# Redesigning a minibinder against ribosome-binding factor A

The target is ribosome-binding factor A from Actinomycetota.

Target sequence: MSEPNQRMRRVNSIVRAILAREVEMLDDARLNLVSITGVDTAPNLRTATVYLSALDMSGIDEVVDTLNSNTHRFQAVLGREVRMKYTPVLTFEADPAVISAERIERLLRDLGEEE

Starting binder sequence: SEIDRIIRIRKRFERMFFPMEIYLLEELERTDDEEESEILDRMIEQIREIEYLLFFIVVYIVKKLRA

This is the structural model for those sequences.
């Protein structure tokens, strides 16, 4: 029997993977440089927070609003494809732990491409 | 444009990897074998790392092209 923490990690993993596939399938230009970086599903399975990162975080609020206006689509897919006691209510949020320009510039500096 | 090409490459990559990740996660739910479960967990983790690195690489390339 899986540990409770491991079970929740597996729930978060399948929810993320299905949602990432559905976001890619929307083929929306506003989402081209956006990634779902994580999912945090409540243990009671009634709610889940979906975290987003983007190359340009200045536009992230519009992306978040767009995805939050379409939660019914994502919940319908989860209900069909994932065996869970409840289909969680989804909230999309910007991920504060960024794939950031600073991290990329640090990688460039380490490769000797900065100067 | 080169940026459009890079974005299309990412989309093609993701269309391959998301279904594989989902398949492995579903297999993880079906297996009773603890050794198989640990191998599946590791493969899923590796796919996640590839997806993350792909996004990093795309962001890097797009920033270089826009500079």
């Amino acid at each position: 029997m899986s540990e409770p923490n491991q079970r929740m990690r597996r729930v978060n993993s399948i929810v993320r993977a299905i949602l990432a596939r559905e976001v890619e399938m929307l083929d929306d230009a506003r989402l081209n440089l956006v990634s779902i970086t994580g999912v945090d599903t409540a243990p009671n399975l009634r709610t889940a927070t979906v975290y987003l990162s983007a190359l340009d975080m200045s536009g992230i609020d519009e992306v978040v609003d767009t995805l939050n206006s379409n939660t019914h689509r994502f919940q319908a897919v989860l209900g069909r494809e994932v065996r869970m006691k409840y289909t969680p209510v989804l909230t999309f949020e910007a991920d504060p732990a960024v794939i950031s320009a600073e991290r990329i510039e640090r990688l460039l500096r380490d490769l000797g491409e900065e100067e | 444009s080169e940026i459009d090409r890079i974005i299309r490459i990412r989309k093609r990559f993701e269309r391959m990897f998301f279904p594989m990740e989902i398949y492995l996660l579903e297999e993880l739910e079906r297996t009773d074998d603890e050794e198989e479960s640990e191998i599946l967990d590791r493969m899923i983790e590796q796919i996640r790392e590839i997806e993350y690195l792909l996004f990093f690489i795309v962001v890097y390339i797009v920033k270089k092209l826009r500079a």

All structures and binding effects here are computed rather than measured, and they may be mistaken.

## Round 1

Q: The starting binder is our template, the best design so far. Does a variant with E14->R + R15->Y at least match it?

A: No, it is predicted to fall far short. In the binder's first helix, R14 gains a salt bridge to target E24, while Y15 still touches E24 but loses the bridge arginine made. Moving the charge one position along may be a poor trade, though either mutation could be responsible.

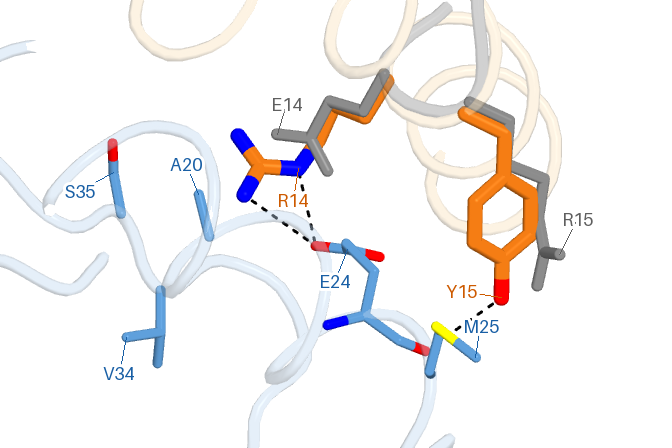
E14->R + R15->Y near target E24 and M25, with old side chains in gray, new ones in orange and target residues in blue. Throughout, dashed lines are the polar contacts of just the one model drawn; only those that persist from model to model count as bonds in the text.

## Round 2

Q: If the template acquires R48->W, which way does binding move?

A: Sharply downward, most likely. R48, in the binder's second helix, lies against target R16 despite their shared positive charge. Tryptophan removes that repulsion, but the variant has no reliable modelled placement. A rigid, bulky ring may fit poorly where a flexible chain sat.

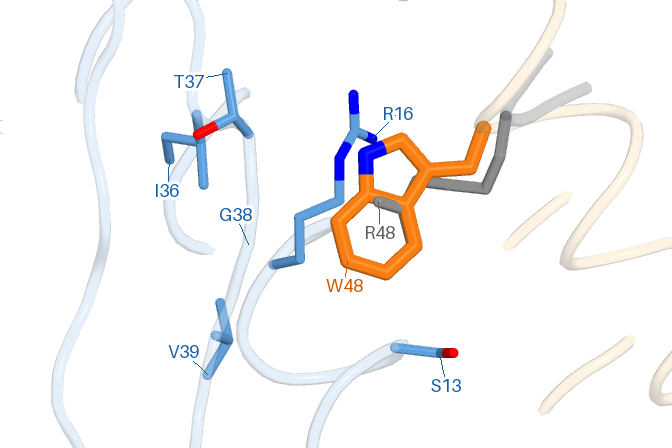
R48->W with target S13, R16 and T37.

## Round 3

Q: Does R15->Y + D41->N + R48->N make the binder hold the target better?

A: No, predicted binding is far worse. The mutations remove the charges behind two salt bridges, binder R15 to target E24 and binder D41 to target R10, and shorten the side chain beside target R16. The resulting complex is too uncertain to show which loss matters.

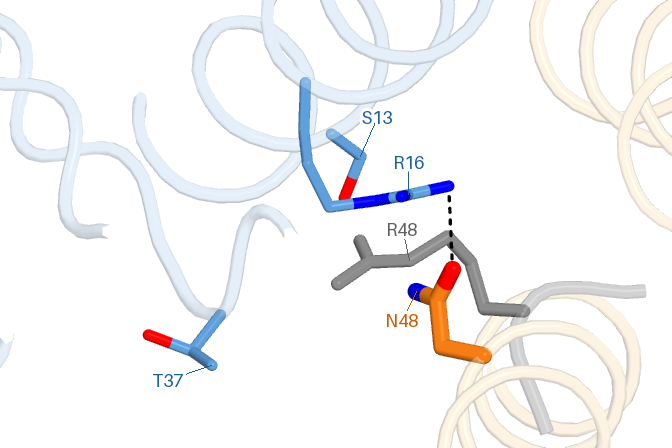
R48->N with target S13, R16 and T37.

## Round 4

Q: Should I22->M + F56->L go into a design meant for higher affinity?

A: No, the pair is predicted to undermine binding. I22, in the binder's first helix, nestles among target I14, A17, I18 and R21, whereas methionine only grazes A17 and I18. In the second helix, L56 keeps target I104 but trades I99 for S100. Looser packing at 22 is a plausible cause, though it is not tested alone.

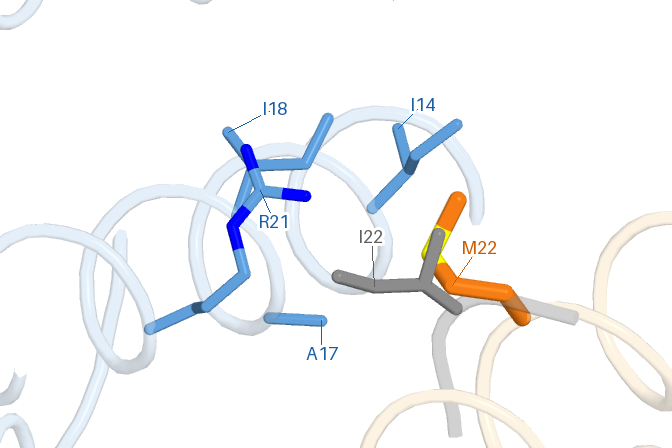
I22->M with target I14, A17, I18 and R21.

## Round 5

Q: If L25->K + F55->V were adopted, would they be worth keeping?

A: No, predicted binding declines steeply, and the binder's position becomes uncertain. Binder L25 rests on target S13 and I14, and binder F55 covers target L33, V34, S35 and A54. Putting a charge at one site and shrinking the other probably costs much of this hydrophobic packing.

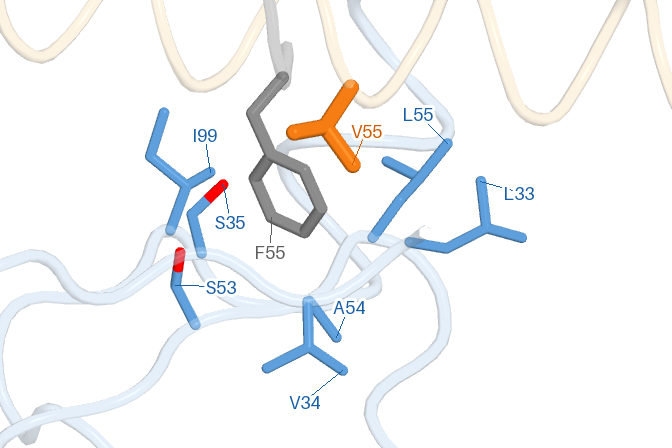
F55->V with target L33, V34, S35 and A54.

## Round 6

Q: Is F18->M + E51->M likely to strengthen binding?

A: No, the predicted effect is neutral. In the binder's first helix, M18 keeps the ring's contacts with target A20 and R21 and adds E24. In the second, M51 gives up a salt bridge to target R16. Either both changes are tolerated or they offset each other.

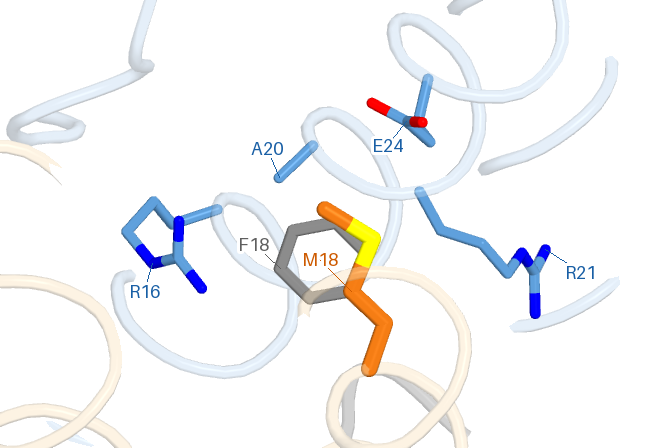
F18->M with target A20, R21 and E24.

## Round 7

Q: We need a binder at least as good as the template. Does R15->M + F18->L clear that bar?

A: Yes, it is predicted to surpass it, and becomes the new template. Binder M15 exchanges the salt bridge to target E24 for nonpolar contact with target M25. Binder L18 keeps target A20 and R21 and also reaches A17. Meanwhile, binder R10 picks up a bridge to target E24. Aliphatic side chains seem to suit this stretch of target helix, although the two mutations share the credit.

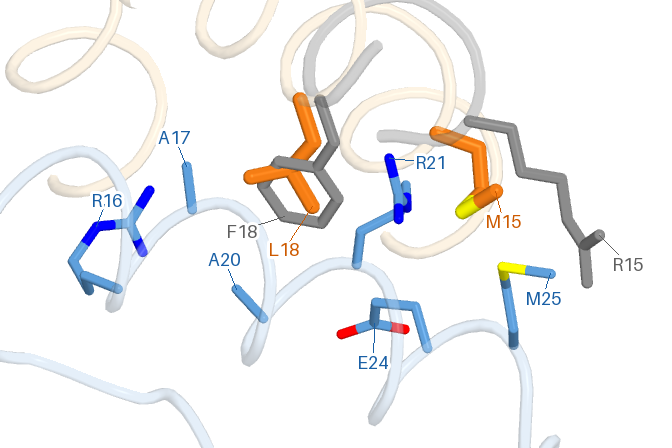
R15->M + F18->L with target A17, A20, R21, E24 and M25.

## Round 8

Q: Suppose this updated template acquires R48->W. Where does binding go?

A: Downward, most likely. Here binder R48 touches target R16 and hydrogen-bonds to the backbone of target T37. Tryptophan lies against both residues but loses the hydrogen bond. Its setback on two templates suggests that arginine's reach and polar tip are worth the nearby like charge.

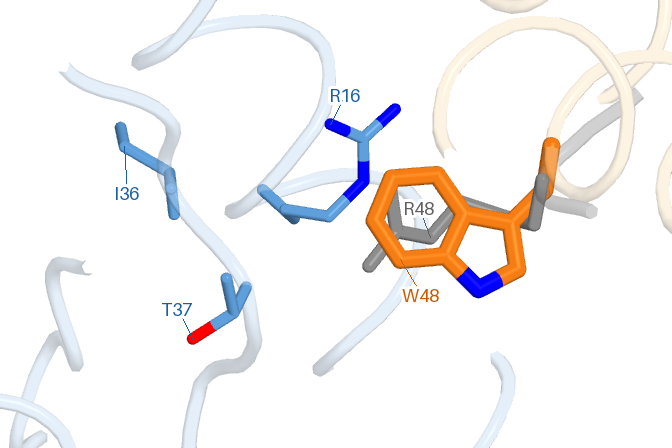
R48->W with target R16, I36 and T37.

## Round 9

Q: Does E26->K help the binder hold on?

A: Yes, predicted binding goes up, and K26 joins the template. E26, in the binder's first helix, only brushes target E81, another acid. Lysine reverses the charge and forms a salt bridge with it. With just one mutation made, this new attraction is the natural explanation.

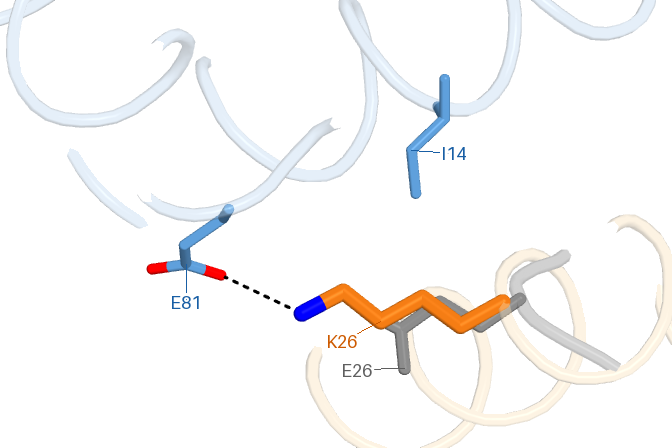
E26->K with target I14 and E81.

## Round 10

Q: Does D32->G belong in a design meant for higher affinity?

A: It is optional, as predicted binding is about the same. Position 32 sits in the loop between the binder's helices, and neither aspartate nor glycine makes lasting contact with the target. The template keeps D32.

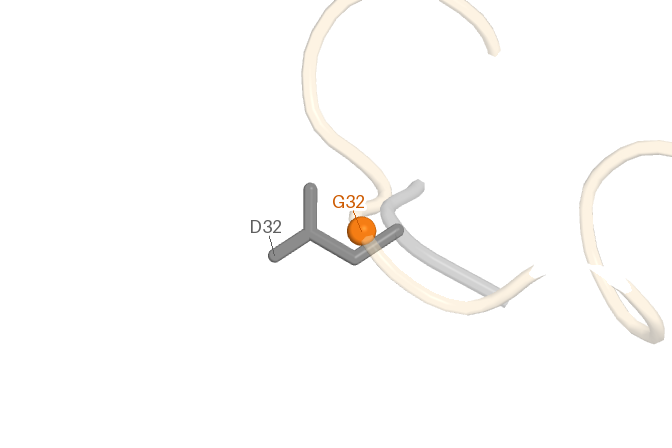
D32->G, with no target residue close enough to be drawn.

## Round 11

Q: Would S37->A be worth keeping for binding purposes?

A: Not especially, since predicted binding hardly changes. S37, in the binder's second helix, only skims target R10, so alanine gives up little. Farther along, binder Y52 and F56 gain contact with target R103 while binder F55 loses target A54, with no net benefit. The template stands.

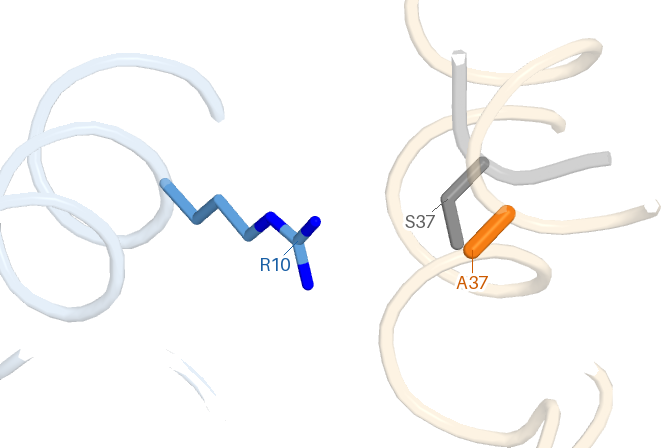
S37->A with target R10.

## Round 12

Q: Is L18->P + D41->N likely to tighten binding?

A: No, it probably weakens it greatly. Binder P18 still touches target A20 and R21, but proline lacks the backbone hydrogen a helix needs. Distortion could explain why binder M15 loses target M25 and binder E21 loses target A17. Neutral N41 also forfeits the salt bridge to target R10, so both mutations are suspects.

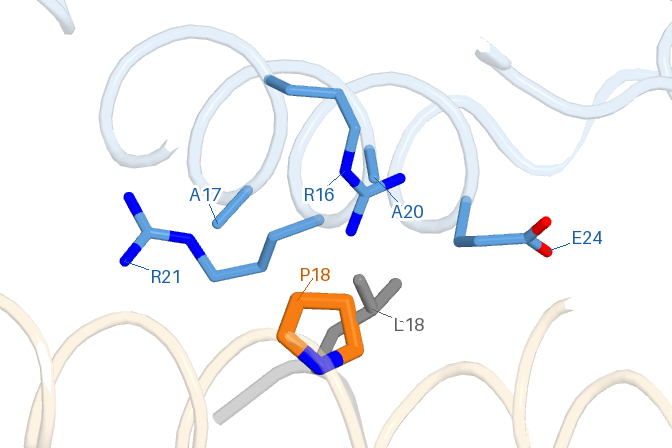
L18->P with target A17, A20 and R21.

## Round 13

Q: Does a variant with R10->S + D41->E + E51->D measure up to the template?

A: No, it is predicted to fall short. R10, in the binder's first helix, bridges to target E24 and hydrogen-bonds to the backbone of target N32, and short serine does neither. Binder D51 loses the bridge to target R16, while binder E41 preserves the one to target R10. The lost polar links are the likelier cause.

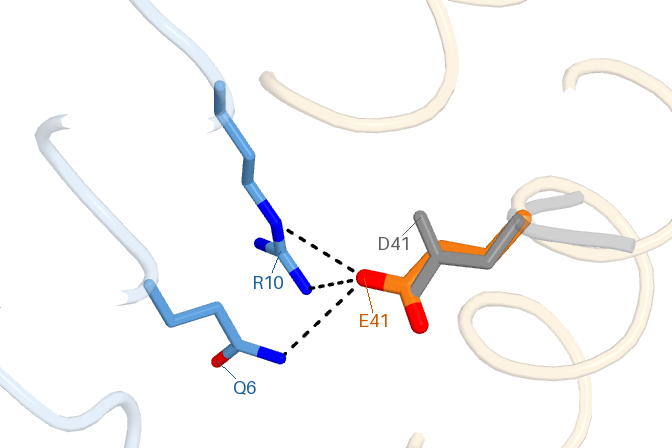
D41->E with target Q6 and R10.

## Round 14

Q: If the template takes on E51->S alone, which direction does binding move?

A: Probably nowhere, as the prediction stays flat and the template is unchanged. Serine drops the salt bridge to target R16, so that bridge appears dispensable, perhaps because binder E21 also pairs with this arginine. This points toward binder R10 as the more costly loss in round 13.

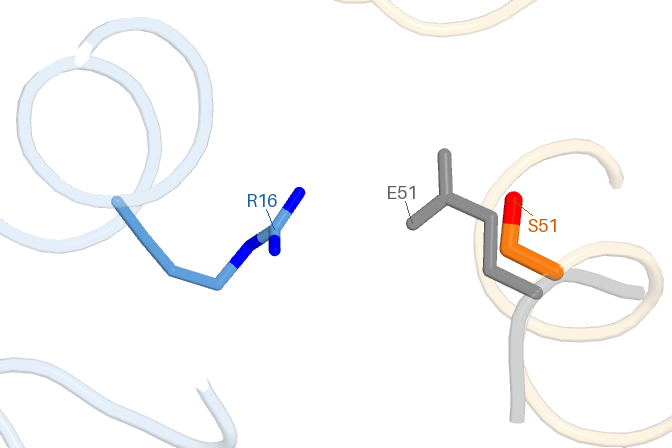
E51->S with target R16.

## Round 15

Q: Does R10->Y make for a better binder?

A: No, it is predicted to bind worse. Tyrosine leans on target L33 but replaces neither the salt bridge to target E24 nor the hydrogen bond to the target N32 backbone. Size alone seems insufficient here, and arginine's charged tip is probably what counts.

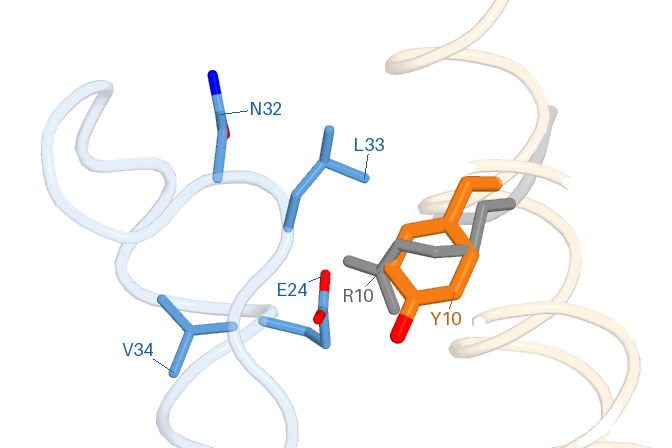
R10->Y with target E24, N32, L33 and V34.

## Round 16

Q: Should L18->V + E21->S + E51->K be carried forward?

A: No, they are predicted to undermine binding severely, leaving no dependable picture of the complex. Binder E21 and E51 both pair with target R16, and this variant removes both acids and puts a positive charge in place of one. Valine is also shorter and less suited to a helix than the leucine facing target A20 and R21. Any of these could contribute.

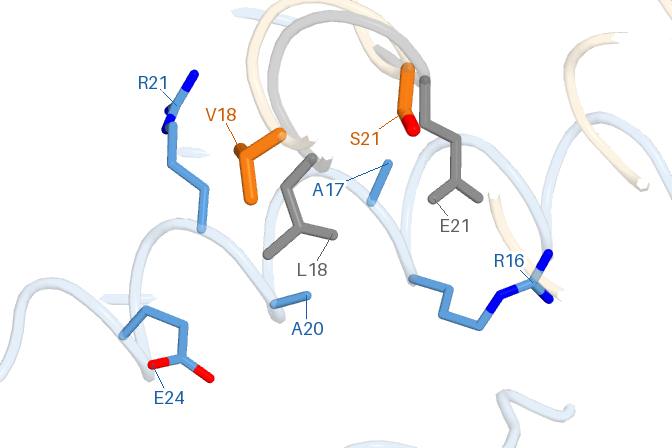
L18->V + E21->S with target R16, A17, A20 and R21.

## Round 17

Q: If E14->M + D32->G + D41->E were adopted, would they earn their place?

A: Yes, predicted binding improves, and all three enter the template. The contacts alone do not explain it: binder M14 touches target E24 as glutamate did, G32 stays clear of the target, and E41 keeps the bridge to target R10. D32->G was neutral alone, so the gain may come from removing an acid beside target E24, from the longer reach at 41, or from the combination.

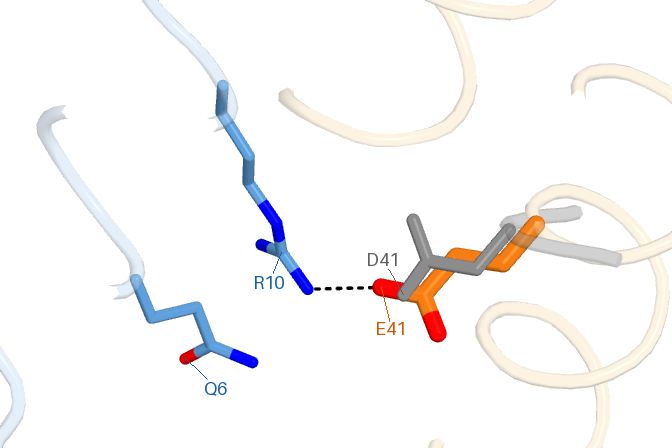
D41->E with target Q6 and R10.

## Round 18

Q: Is E38->D + E51->Q + F55->Y likely to strengthen binding?

A: No, it is probably neutral, and the template stays. All three lie in the binder's second helix. Position 38 has no persistent target contact either way, and Q51 trades the salt bridge to target R16 for a glancing touch. Y55 hydrogen-bonds to the backbone of target L33 and still rests on L33 and S35, but loses V34, S53 and A54. The new bond may compensate for the reduced packing.

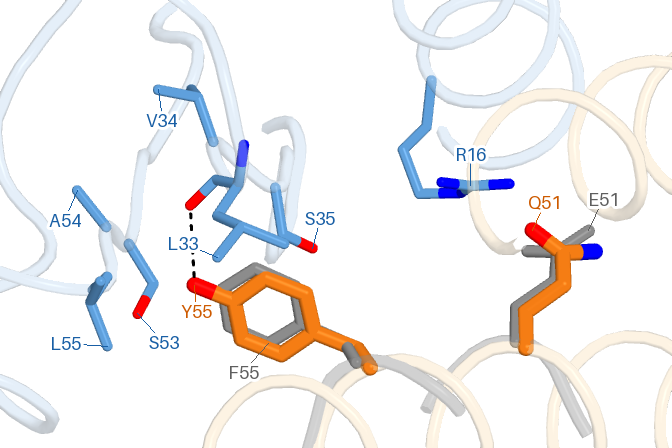
E51->Q + F55->Y with target R16, L33, S35 and A54.

## What this target wants from a binder

The best design comes from round 17 and carries E14->M + R15->M + F18->L + E26->K + D32->G + D41->E. It is predicted to bind far better than the starting binder, with a confidently modelled interface.

Final binder sequence: SEIDRIIRIRKRFMMMFLPMEIYLLKELERTGDEEESEILERMIEQIREIEYLLFFIVVYIVKKLRA

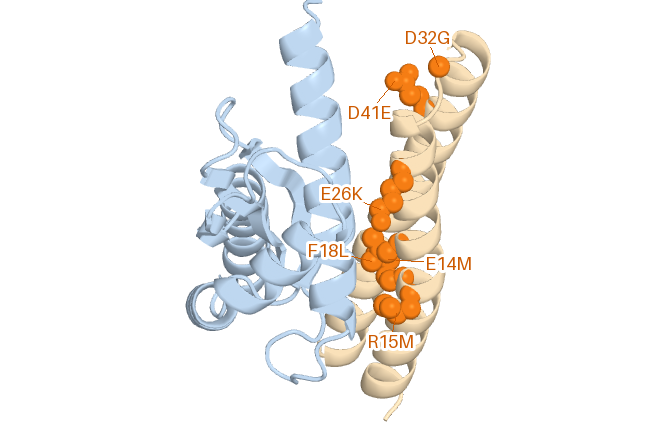
The final complex, with the target in pale blue, the binder in pale orange and side chains that differ from the start as orange spheres.

The predictions favor an aliphatic face on the binder's first helix, with M14, M15, L18, I22 and L25 lying along the target helix from S13 to M25. On the second helix, they favor an aromatic ring at 55 over target L33 to S35, with binder V59 and V62 against target L55. Much of this evidence comes from combined mutations.

Around that packing, they favor complementary charges: binder R10 for target E24, K26 for target E81, E21 for target R16, and an acid at 41 for target R10. Binder R48 is also worth keeping despite its like-charged neighbor. Binder positions 32 and 37 tolerate small residues, and 51 tolerates neutral ones.

The predictions argue against tryptophan at binder position 48 and against giving up binder R10. With less certainty, they also disfavor tyrosine at 15, proline or valine at 18, methionine at 22, lysine at 25, asparagine at 41, valine at 55, and removing both acids that face target R16.